A nanobody against a YhcH/YjgK/YiaL family protein: one arginine and the ground around it

Let's start with an arginine. It sits in a loop of our target, long, positively charged and exposed, with serines and a glycine close by, and much of what a binder does here depends on how it treats that side chain. The target is a YhcH/YjgK/YiaL family protein from an unclassified member of the Bdellovibrionales, and the chain we use may be one domain of it.

Here is the target sequence: MIYDLQKNWSVYFDSPLWKEIGRFVSSLSADVEEGEHEIGRSGVIGRVSSNQTRSRSGAKPEAHNQFIDIQIVLTGEEIILCQPREFCRTSDPYVSERDVEFFYPDAGIPGVELRLVPGAFAIFYPQDAHTPLLMPRNQAELVKKIVIKVPVGAAI

And here is the nanobody we begin with: QVQLVESGGGLVQAGGSLRLSCAASGFTVSSNDMHWYRQAPGKEREWVAAIYSNDDDTHYADSVKGRFTISRDNAKNTVYLQMNSLKPEDTAVYYCNVNIYGGRGLLIQYWGQGTQVTVSS

Structure prediction before any mutation:
Amino acid sequence: MIYDLQKNWSVYFDSPLWKEIGRFVSSLSADVEEGEHEIGRSGVIGRVSSNQTRSRSGAKPEAHNQFIDIQIVLTGEEIILCQPREFCRTSDPYVSERDVEFFYPDAGIPGVELRLVPGAFAIFYPQDAHTPLLMPRNQAELVKKIVIKVPVGAAI
Amino acid sequence: QVQLVESGGGLVQAGGSLRLSCAASGFTVSSNDMHWYRQAPGKEREWVAAIYSNDDDTHYADSVKGRFTISRDNAKNTVYLQMNSLKPEDTAVYYCNVNIYGGRGLLIQYWGQGTQVTVSS
Repeated sequence: MIYDLQKNWSVYFDSPLWKEIGRFVSSLSADVEEGEHEIGRSGVIGRVSSNQTRSRSGAKPEAHNQFIDIQIVLTGEEIILCQPREFCRTSDPYVSERDVEFFYPDAGIPGVELRLVPGAFAIFYPQDAHTPLLMPRNQAELVKKIVIKVPVGAAI
Repeated sequence: QVQLVESGGGLVQAGGSLRLSCAASGFTVSSNDMHWYRQAPGKEREWVAAIYSNDDDTHYADSVKGRFTISRDNAKNTVYLQMNSLKPEDTAVYYCNVNIYGGRGLLIQYWGQGTQVTVSS
């Protein structure tokens, strides 16, 4: 799991693929069109959408096997909880068609709370269980965000 | 195939009541967070209410708290919005919404066609 400011992208990433993603990220603005965006010629896809934040109560952690998540807020804010996947108990078995597994929420599992704001980024690897779209201020608010999916096998 | 079909809209006098329905297919309403939104003429779409998948916890916009109630019937795979003490300001097209993971683990937003609610003074 990585959480940092977008201006620090090159601290983590040096390969041609990740540099191409970094250039795309630096070009994003709050008025980017919603829907799917193909990033360069790499086959990496990002989806821009607006979502209402939800309460933490009962929100299920999720994890992915085939893709690495890059999550970036364009307007608004969200909380994302992140816990080691190994510590989580599966509630919904992995479905390869959707590349997702869900886990029981458990506040007793150690982890981190990430506050995603414009200018920051987070990266979740397959070992990172994460619970996105949580309310920062106990009030449902609209968040515009992009989720970029990087194939695990294409990370060279 | 995910589909959402709203119904139950109509013309009602201020102070009246309506019950909206959102019939869902292609997914299970009990396993997903369900939302109602509305859009008045010349305004942006605004969030109204949610019912969460895991504990039937509900949350409302301040403008409708105490007047509107979201609920679901899992046997009918249907979500409801009970609207009481309606005001002219509640006049809008009401939309049902769900967000579901599609391919590549991307969350996809689905909307119904909407149902018109008109509150006369």

Both chains are numbered sequentially from their first residue, so the nanobody numbers follow no antibody scheme. Structures and outcomes alike are computed; nobody has measured an affinity behind them.

Our arginine is the target's Arg54. In the starting model, the binder's Asp33, in CDR1, forms a salt bridge with it, while Tyr52 and Asn54, in CDR2, also contact it. Asn54 and Asp55 reach the target's Ser57 and Gly58 next door. CDR3 covers the other side: Tyr101 meets the target's Glu62, Val100 and Phe102, Arg104 lies against Ile45 and Phe67, and Leu106, Leu107 and Ile108 run along Arg47. Trp47, from the framework, rests on Gln52 and Ala140. This design is our first reference, and each candidate is compared with the reference of the moment.

The first candidate puts lysine in place of Asp55. Following this swap, the binder is predicted to bind the target about as strongly as before. Asp55, in CDR2, makes a hydrogen bond to the target's Ser57; Lys55 has no steady contact with the target at all. So a bond disappears and the prediction hardly moves, which suggests that this bond carries little weight here. The reference stays as it is.

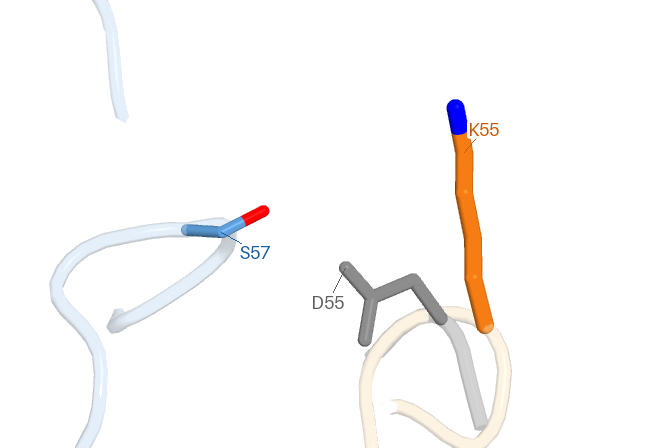
Lysine in place of Asp55, near the target's Ser57; the old side chain is gray, the new one orange and the target's residues blue. The close-ups each come from a single predicted structure, whose polar contacts are dashed; some don't hold up in repeat predictions, and the text doesn't count them.

Next comes tyrosine in place of Asp33. Once this swap is made, the modelled interaction with the target is severely undermined. Asp33 holds the target's Arg54 through a salt bridge. Tyr33 still reaches Arg54, with a hydrogen bond and some packing, but the binder shifts, and Asn54 and Asp55 lose their bonds to Gly58 and Ser57. The likely reason is charge: tyrosine is neutral and can't pair with arginine as aspartate does. We keep Asp33.

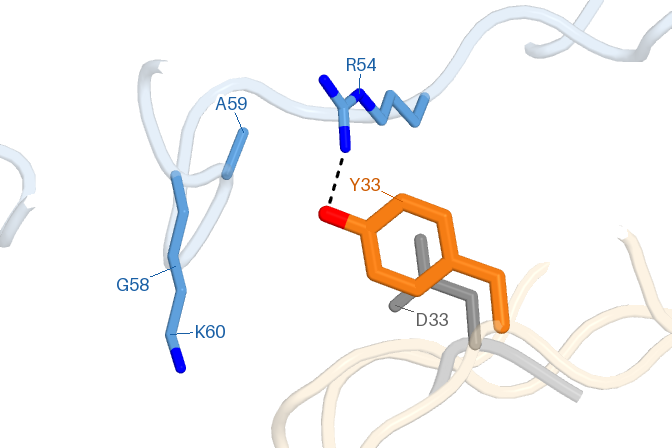
Tyrosine in place of Asp33, with the target's Arg54, Gly58, Ala59 and Lys60.

The third candidate carries two CDR3 swaps, arginine in place of Gly102 and phenylalanine in place of Arg104. If the binder is edited this way, it is expected to bind the target far less strongly. Gly102 sits lightly against the target's Glu97 and Arg98; Arg102 only grazes Arg98. Position 104 moves from Ile45 and Phe67 to Lys149, and the whole binder settles differently. A new positive charge beside Arg98 may be unwelcome, but with two swaps made together we can't say which one does the harm. The reference is unchanged.

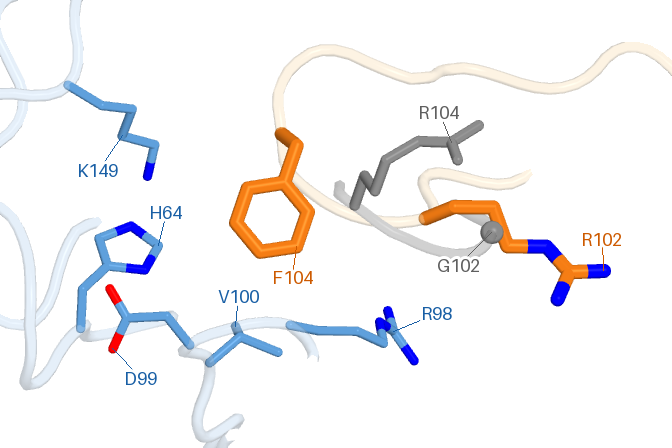
Arginine in place of Gly102 and phenylalanine in place of Arg104, the old binder laid onto the new pose, with the target's His64, Arg98, Asp99, Val100 and Lys149.

Now three swaps at once: threonine in place of Tyr52, asparagine in place of Asp57, and tyrosine in place of Arg104. With these on board, the binder is predicted to hold the target much more loosely. Tyr52 lies against the target's Arg54, whereas the smaller Thr52 only brushes Gly58. Asp57 has light contact with Ser55 and Ser57, and Asn57 has nothing steady. Tyr104 turns up on Lys149 instead of Ile45 and Phe67. The placement is a different one, so the contacts can't tell us which swap matters most. None is kept.

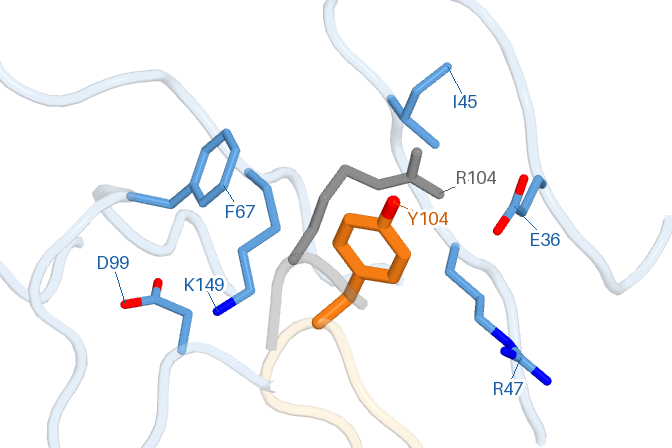
Tyrosine in place of Arg104, with the target's Glu36, Ile45, Arg47, Phe67, Asp99 and Lys149.

Back to CDR1, with tryptophan in place of Asp33. Following this swap, the binder is predicted to bind the target much more weakly. The salt bridge with the target's Arg54 is gone, and the large ring of Trp33 rests on Gly58 and Lys60 instead. The binder shifts; Arg104 gains a backbone hydrogen bond to Lys149, while Asn54 loses its packing on Gly58 and Asp55 its bond to Ser57. As with tyrosine, a probable cause is the missing negative charge, which a bigger surface doesn't replace. Asp33 stays.

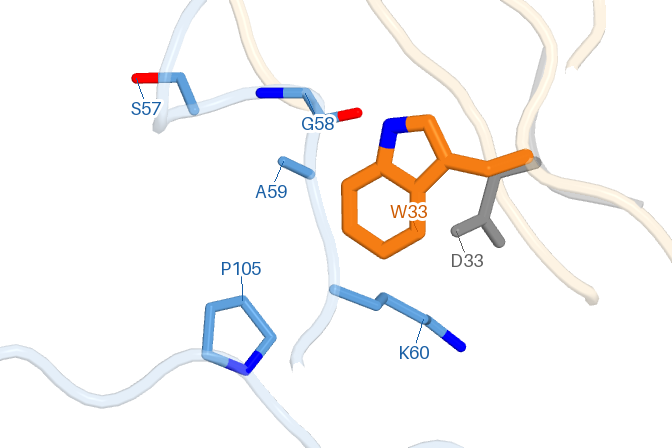
Tryptophan in place of Asp33, the old binder laid onto the new pose, with the target's Ser57, Gly58, Ala59, Lys60 and Pro105.

The next candidate combines histidine in place of Tyr52, threonine in place of Ile100, and alanine in place of Gly105. Once these swaps are made, the computed interaction with the target is badly undermined. In the reference, Tyr52 packs against the target's Arg54, Ile100 lightly meets Arg98, and Gly105 makes backbone hydrogen bonds to Arg98 and Lys149. For the candidate, the model offers no placement we can trust, so there are no new contacts to read and no single swap to blame. The reference holds.

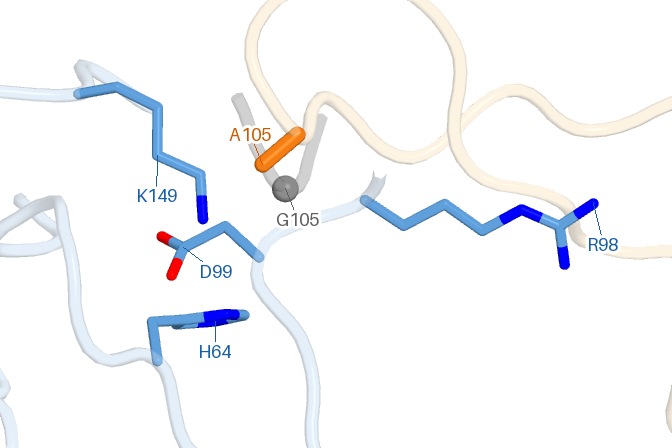
Alanine in place of Gly105, with the target's His64, Arg98, Asp99 and Lys149.

Here is a gentler-looking change, asparagine in place of Asp33. If the binder is edited this way, it is predicted to bind the target far less strongly. Asparagine is almost the same size as aspartate but has no charge, so it can't form the salt bridge to the target's Arg54. No reliable placement comes out of the model, so we can't see what Asn33 does instead. Still, tyrosine, tryptophan and asparagine all lack the negative charge, and that is the simplest inference for all three. Asp33 remains.

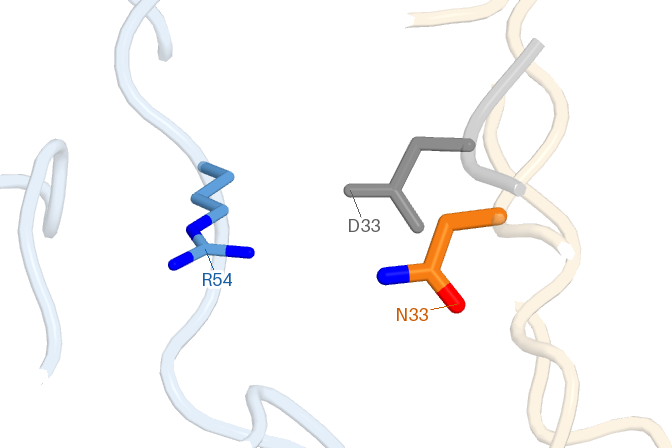
Asparagine in place of Asp33, with the target's Arg54.

Now a pair: alanine in place of Ser53, in CDR2, and proline in place of Tyr101, in CDR3. With both made, the binder is predicted to bind the target more tightly. Ser53 has no steady contact, and Ala53 just touches the target's Gly58. Tyr101 gives up its hydrogen bond to Glu62 and its packing on Glu62 and Val100; Pro101 keeps only Phe102. Nearby, Arg104 gains packing and a backbone hydrogen bond on Lys149, while Asn54, Gly105 and Ile108 each lose a contact. That mixed tally doesn't explain the gain, and the two swaps can't be separated. Both are carried forward into a new reference.

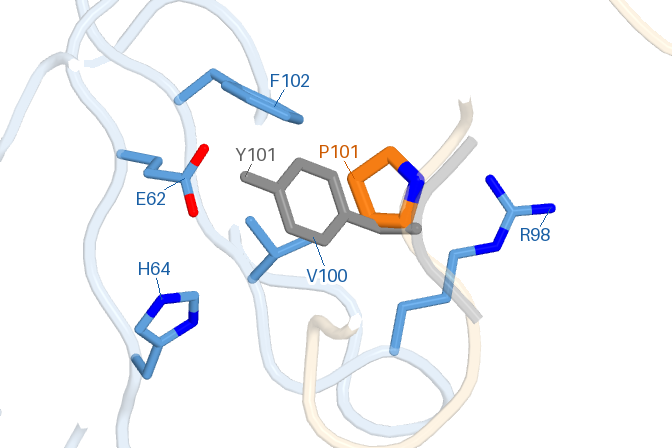
Proline in place of Tyr101, with the target's Glu62, His64, Arg98, Val100 and Phe102.

On that reference, we try leucine in place of Tyr52, valine in place of Ala53, and phenylalanine in place of Asp55. Following these swaps, the binder is predicted to bind the target much more weakly. Beforehand, Tyr52 packs on the target's Arg54 and Ser55, Ala53 touches Gly58, and Asp55 bonds to and packs on Ser57. Afterwards the model gives no dependable placement. Three greasy side chains facing a polar, charged loop look like a poor match, though we can't divide the blame among them. The reference keeps its CDR2.

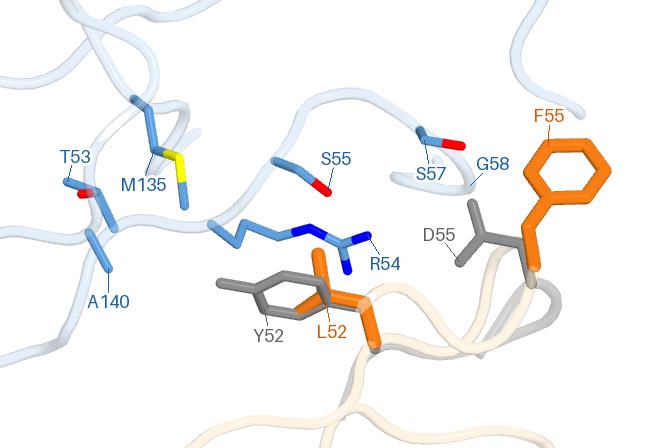
Leucine in place of Tyr52 and phenylalanine in place of Asp55, the variant laid onto the earlier design's pose, with the target's Thr53, Arg54, Ser55, Ser57, Gly58, Met135 and Ala140.

The same position again, by itself: glutamate in place of Tyr52. Once this swap is made, the modelled interaction with the target is strengthened. Tyr52 only packs on the target's Arg54 and Ser55. Glu52 keeps that packing and adds a salt bridge with Arg54 and hydrogen bonds to Ser55, both to its side chain and to its backbone. Opposite charges meeting is the natural inference, and this time a single swap carries it. Elsewhere His35 and His59 gain some packing and Gln109 loses a bond to Asn51. Glu52 joins the reference.

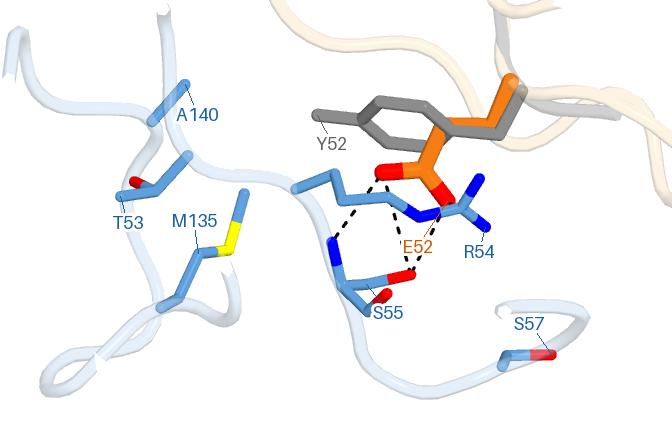
Glutamate in place of Tyr52, with the target's Thr53, Arg54, Ser55, Ser57, Met135 and Ala140.

Over to CDR3 for proline in place of Gly103, tyrosine in place of Leu107, and asparagine in place of Gln109. If the binder is edited this way, it is predicted to bind the target more strongly. Pro103 touches the target's Glu97 and Arg98 as lightly as Gly103 does. Tyr107 keeps the backbone hydrogen bond to Arg47, and its side chain now bonds to and packs on Glu62. Asn109 bonds to Asn51 where Gln109 bonds to the backbone of Ser50. Tyr107's new polar contact may well help, but no one swap can claim the gain. All three are carried forward.

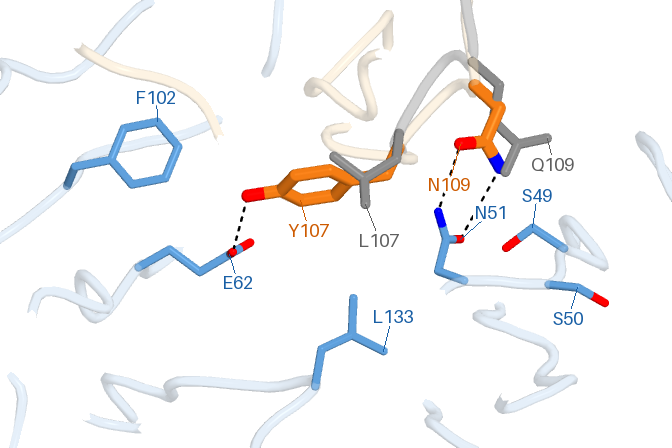
Tyrosine in place of Leu107 and asparagine in place of Gln109, with the target's Ser49, Ser50, Asn51, Glu62, Phe102 and Leu133.

Next, methionine in place of Arg104. With this swap, the binder is predicted to hold the target about as tightly as the reference does. Arg104 bonds to the backbone of the target's Gly43 and packs on Phe67 and Lys149. Met104 loses the Gly43 bond, gains packing on Ile45, and keeps both the other packing and its backbone bond to Lys149. Tyr107 loses its backbone bond to Arg47. Perhaps the extra hydrophobic contact pays for the lost polar one. The reference keeps Arg104.

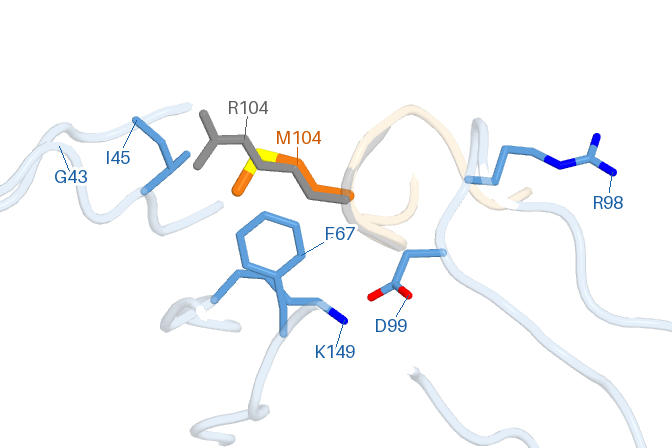
Methionine in place of Arg104, with the target's Gly43, Ile45, Phe67, Arg98, Asp99 and Lys149.

Now three glutamines: in place of Asn99, of Gly105 and of Asn109. Following these swaps, the binder is predicted to bind the target much more weakly. Oddly, there are new contacts. Gln99 bonds to and packs on the target's Asn51, and Gln105 packs on His64 and Val100 while keeping its backbone bond to Arg98. Gln109 returns to the backbone of Ser50. But Pro101 loses its packing on Val100 and Phe102, and Leu106 loses Ile45. The loss of that hydrophobic packing may contribute; which swap causes it is unclear. None is kept.

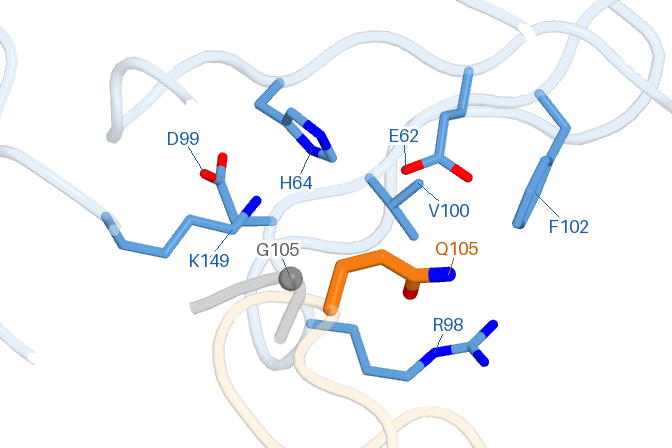
Glutamine in place of Gly105, with the target's Glu62, His64, Arg98, Asp99, Val100, Phe102 and Lys149.

Another acid goes near our arginine, aspartate in place of Ala53. Once this swap is made, the predicted interaction with the target is preserved, much as in the reference. Ala53 lightly touches the target's Arg54 and Gly58, whereas Asp53 forms a salt bridge with Arg54. Why no gain? Possibly because Arg54 already has two acidic partners, Asp33 and Glu52, and a third adds little. Ala53 stays.

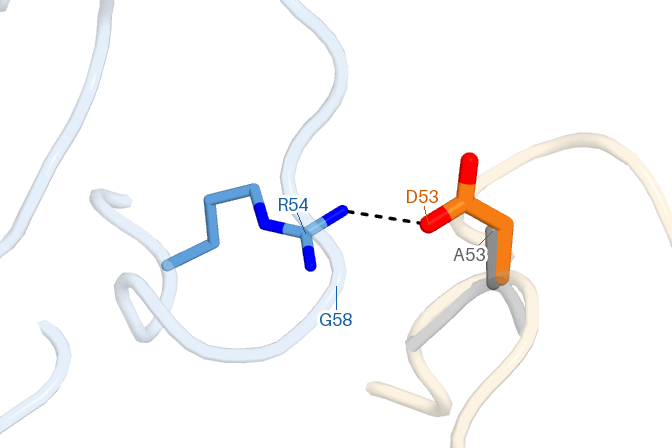
Aspartate in place of Ala53, with the target's Arg54 and Gly58.

Position 101 comes back alone, with arginine in place of Pro101. If the binder is edited this way, it is expected to bind the target less strongly. Pro101 packs on the target's Arg98, Val100 and Phe102. Arg101 forms a salt bridge with Glu62 and keeps Val100, but the contacts with Arg98 and Phe102 go, and Tyr107 loses its own bond to Glu62 and leans on Leu133 and Lys145. It seems that the new charge pair doesn't make up for what it displaces. Pro101 is kept.

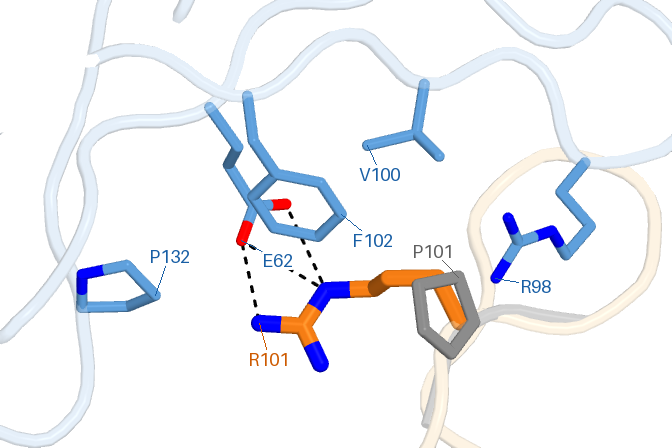
Arginine in place of Pro101, with the target's Glu62, Arg98, Val100, Phe102 and Pro132.

Three swaps again: threonine in place of Asn54, tyrosine in place of Asn99, and tyrosine in place of Arg104. With these in place, the binder is predicted to bind the target far more loosely. Thr54 still bonds to the backbone of the target's Gly58, and Tyr99 gains a bond to Ser49 and packing on Asn51 and Leu133. Tyr104, however, keeps only Phe67, and Glu52 loses its salt bridge with Arg54. Losing that charge pair plausibly hurts, but we can't trace it to one swap. The reference is unchanged.

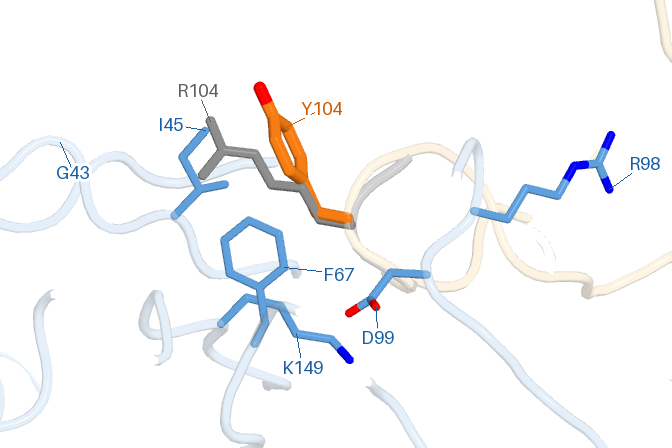
Tyrosine in place of Arg104, with the target's Gly43, Ile45, Phe67, Arg98, Asp99 and Lys149.

What about tyrosine in place of Glu52, the original residue in the newer background? Following this swap, the binder is predicted to bind the target more weakly. Tyr52 packs on the target's Arg54, but the salt bridge and both hydrogen bonds to Ser55 are gone; Asn54 regains packing on Gly58, which doesn't compensate. The negative charge again looks like the feature that counts. Glu52 stays.

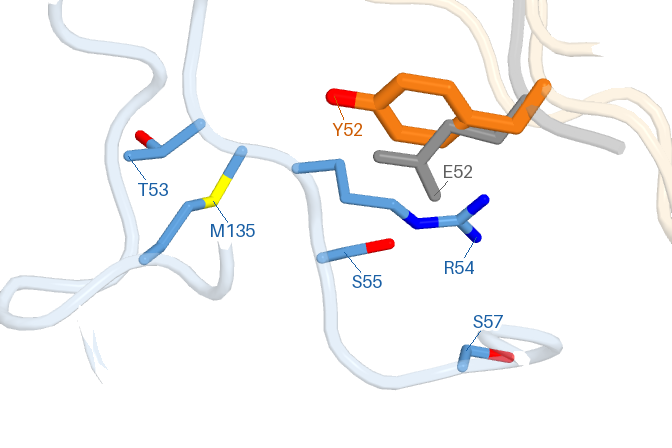
Tyrosine in place of Glu52, with the target's Thr53, Arg54, Ser55, Ser57 and Met135.

And finally glutamine in place of Ile108. Once this swap is made, the modelled interaction with the target is preserved, about level with the reference. Ile108 packs on the target's Arg47, and so does Gln108. Glutamine's chain is long enough to cover the arginine too, which may be why the change in polarity matters so little. The reference keeps Ile108.

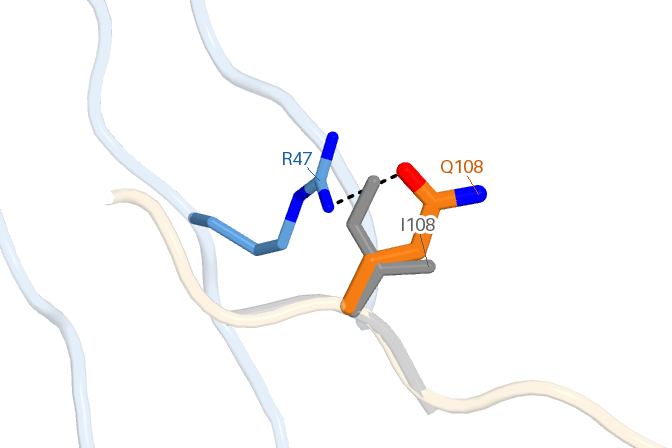
Glutamine in place of Ile108, with the target's Arg47.

So the best design overall is the reference we now hold, with Glu52, Ala53, Pro101, Pro103, Tyr107 and Asn109. It is predicted to bind far more strongly than the starting nanobody, and its sequence is: QVQLVESGGGLVQAGGSLRLSCAASGFTVSSNDMHWYRQAPGKEREWVAAIEANDDDTHYADSVKGRFTISRDNAKNTVYLQMNSLKPEDTAVYYCNVNIPGPRGLYINYWGQGTQVTVSS

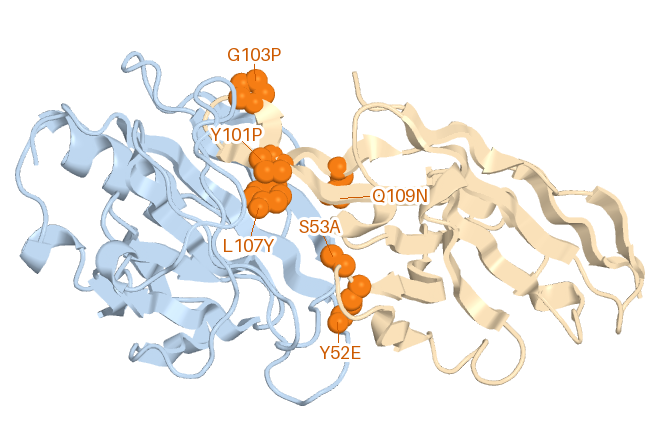
The whole final complex, with the target in pale blue, the binder in pale orange, and the side chains that differ from the start as orange spheres.

What does this target want from a binder, then? Above all, the predictions favor negative charge facing the target's Arg54. Aspartate at binder position 33 is the clearest case, since three neutral replacements each cost a great deal. Glutamate at 52 beats tyrosine in both backgrounds. A third acid, at 53, adds nothing noticeable.

In CDR3, the predictions favor proline over arginine at 101, against the target's Val100 and Phe102, even though arginine finds Glu62. Tyrosine at 107, which also reaches Glu62, and asparagine at 109, which meets Asn51, belong to a set that helps, together with proline at 103; their separate shares are unknown. Position 104 accepts arginine or methionine, while phenylalanine and tyrosine appear there only in groups that fail. Position 108 takes isoleucine or glutamine, and 55 tolerated lysine in the starting design.

What to avoid is a neutral residue at 33, first of all. Be wary, too, of hydrophobic side chains across 52, 53 and 55, and of replacing Gly105, whose backbone pairs with the target's Arg98; those warnings come from combined swaps, so they're weaker. And a new contact is no guarantee: several candidates gain one and are still predicted to bind less well.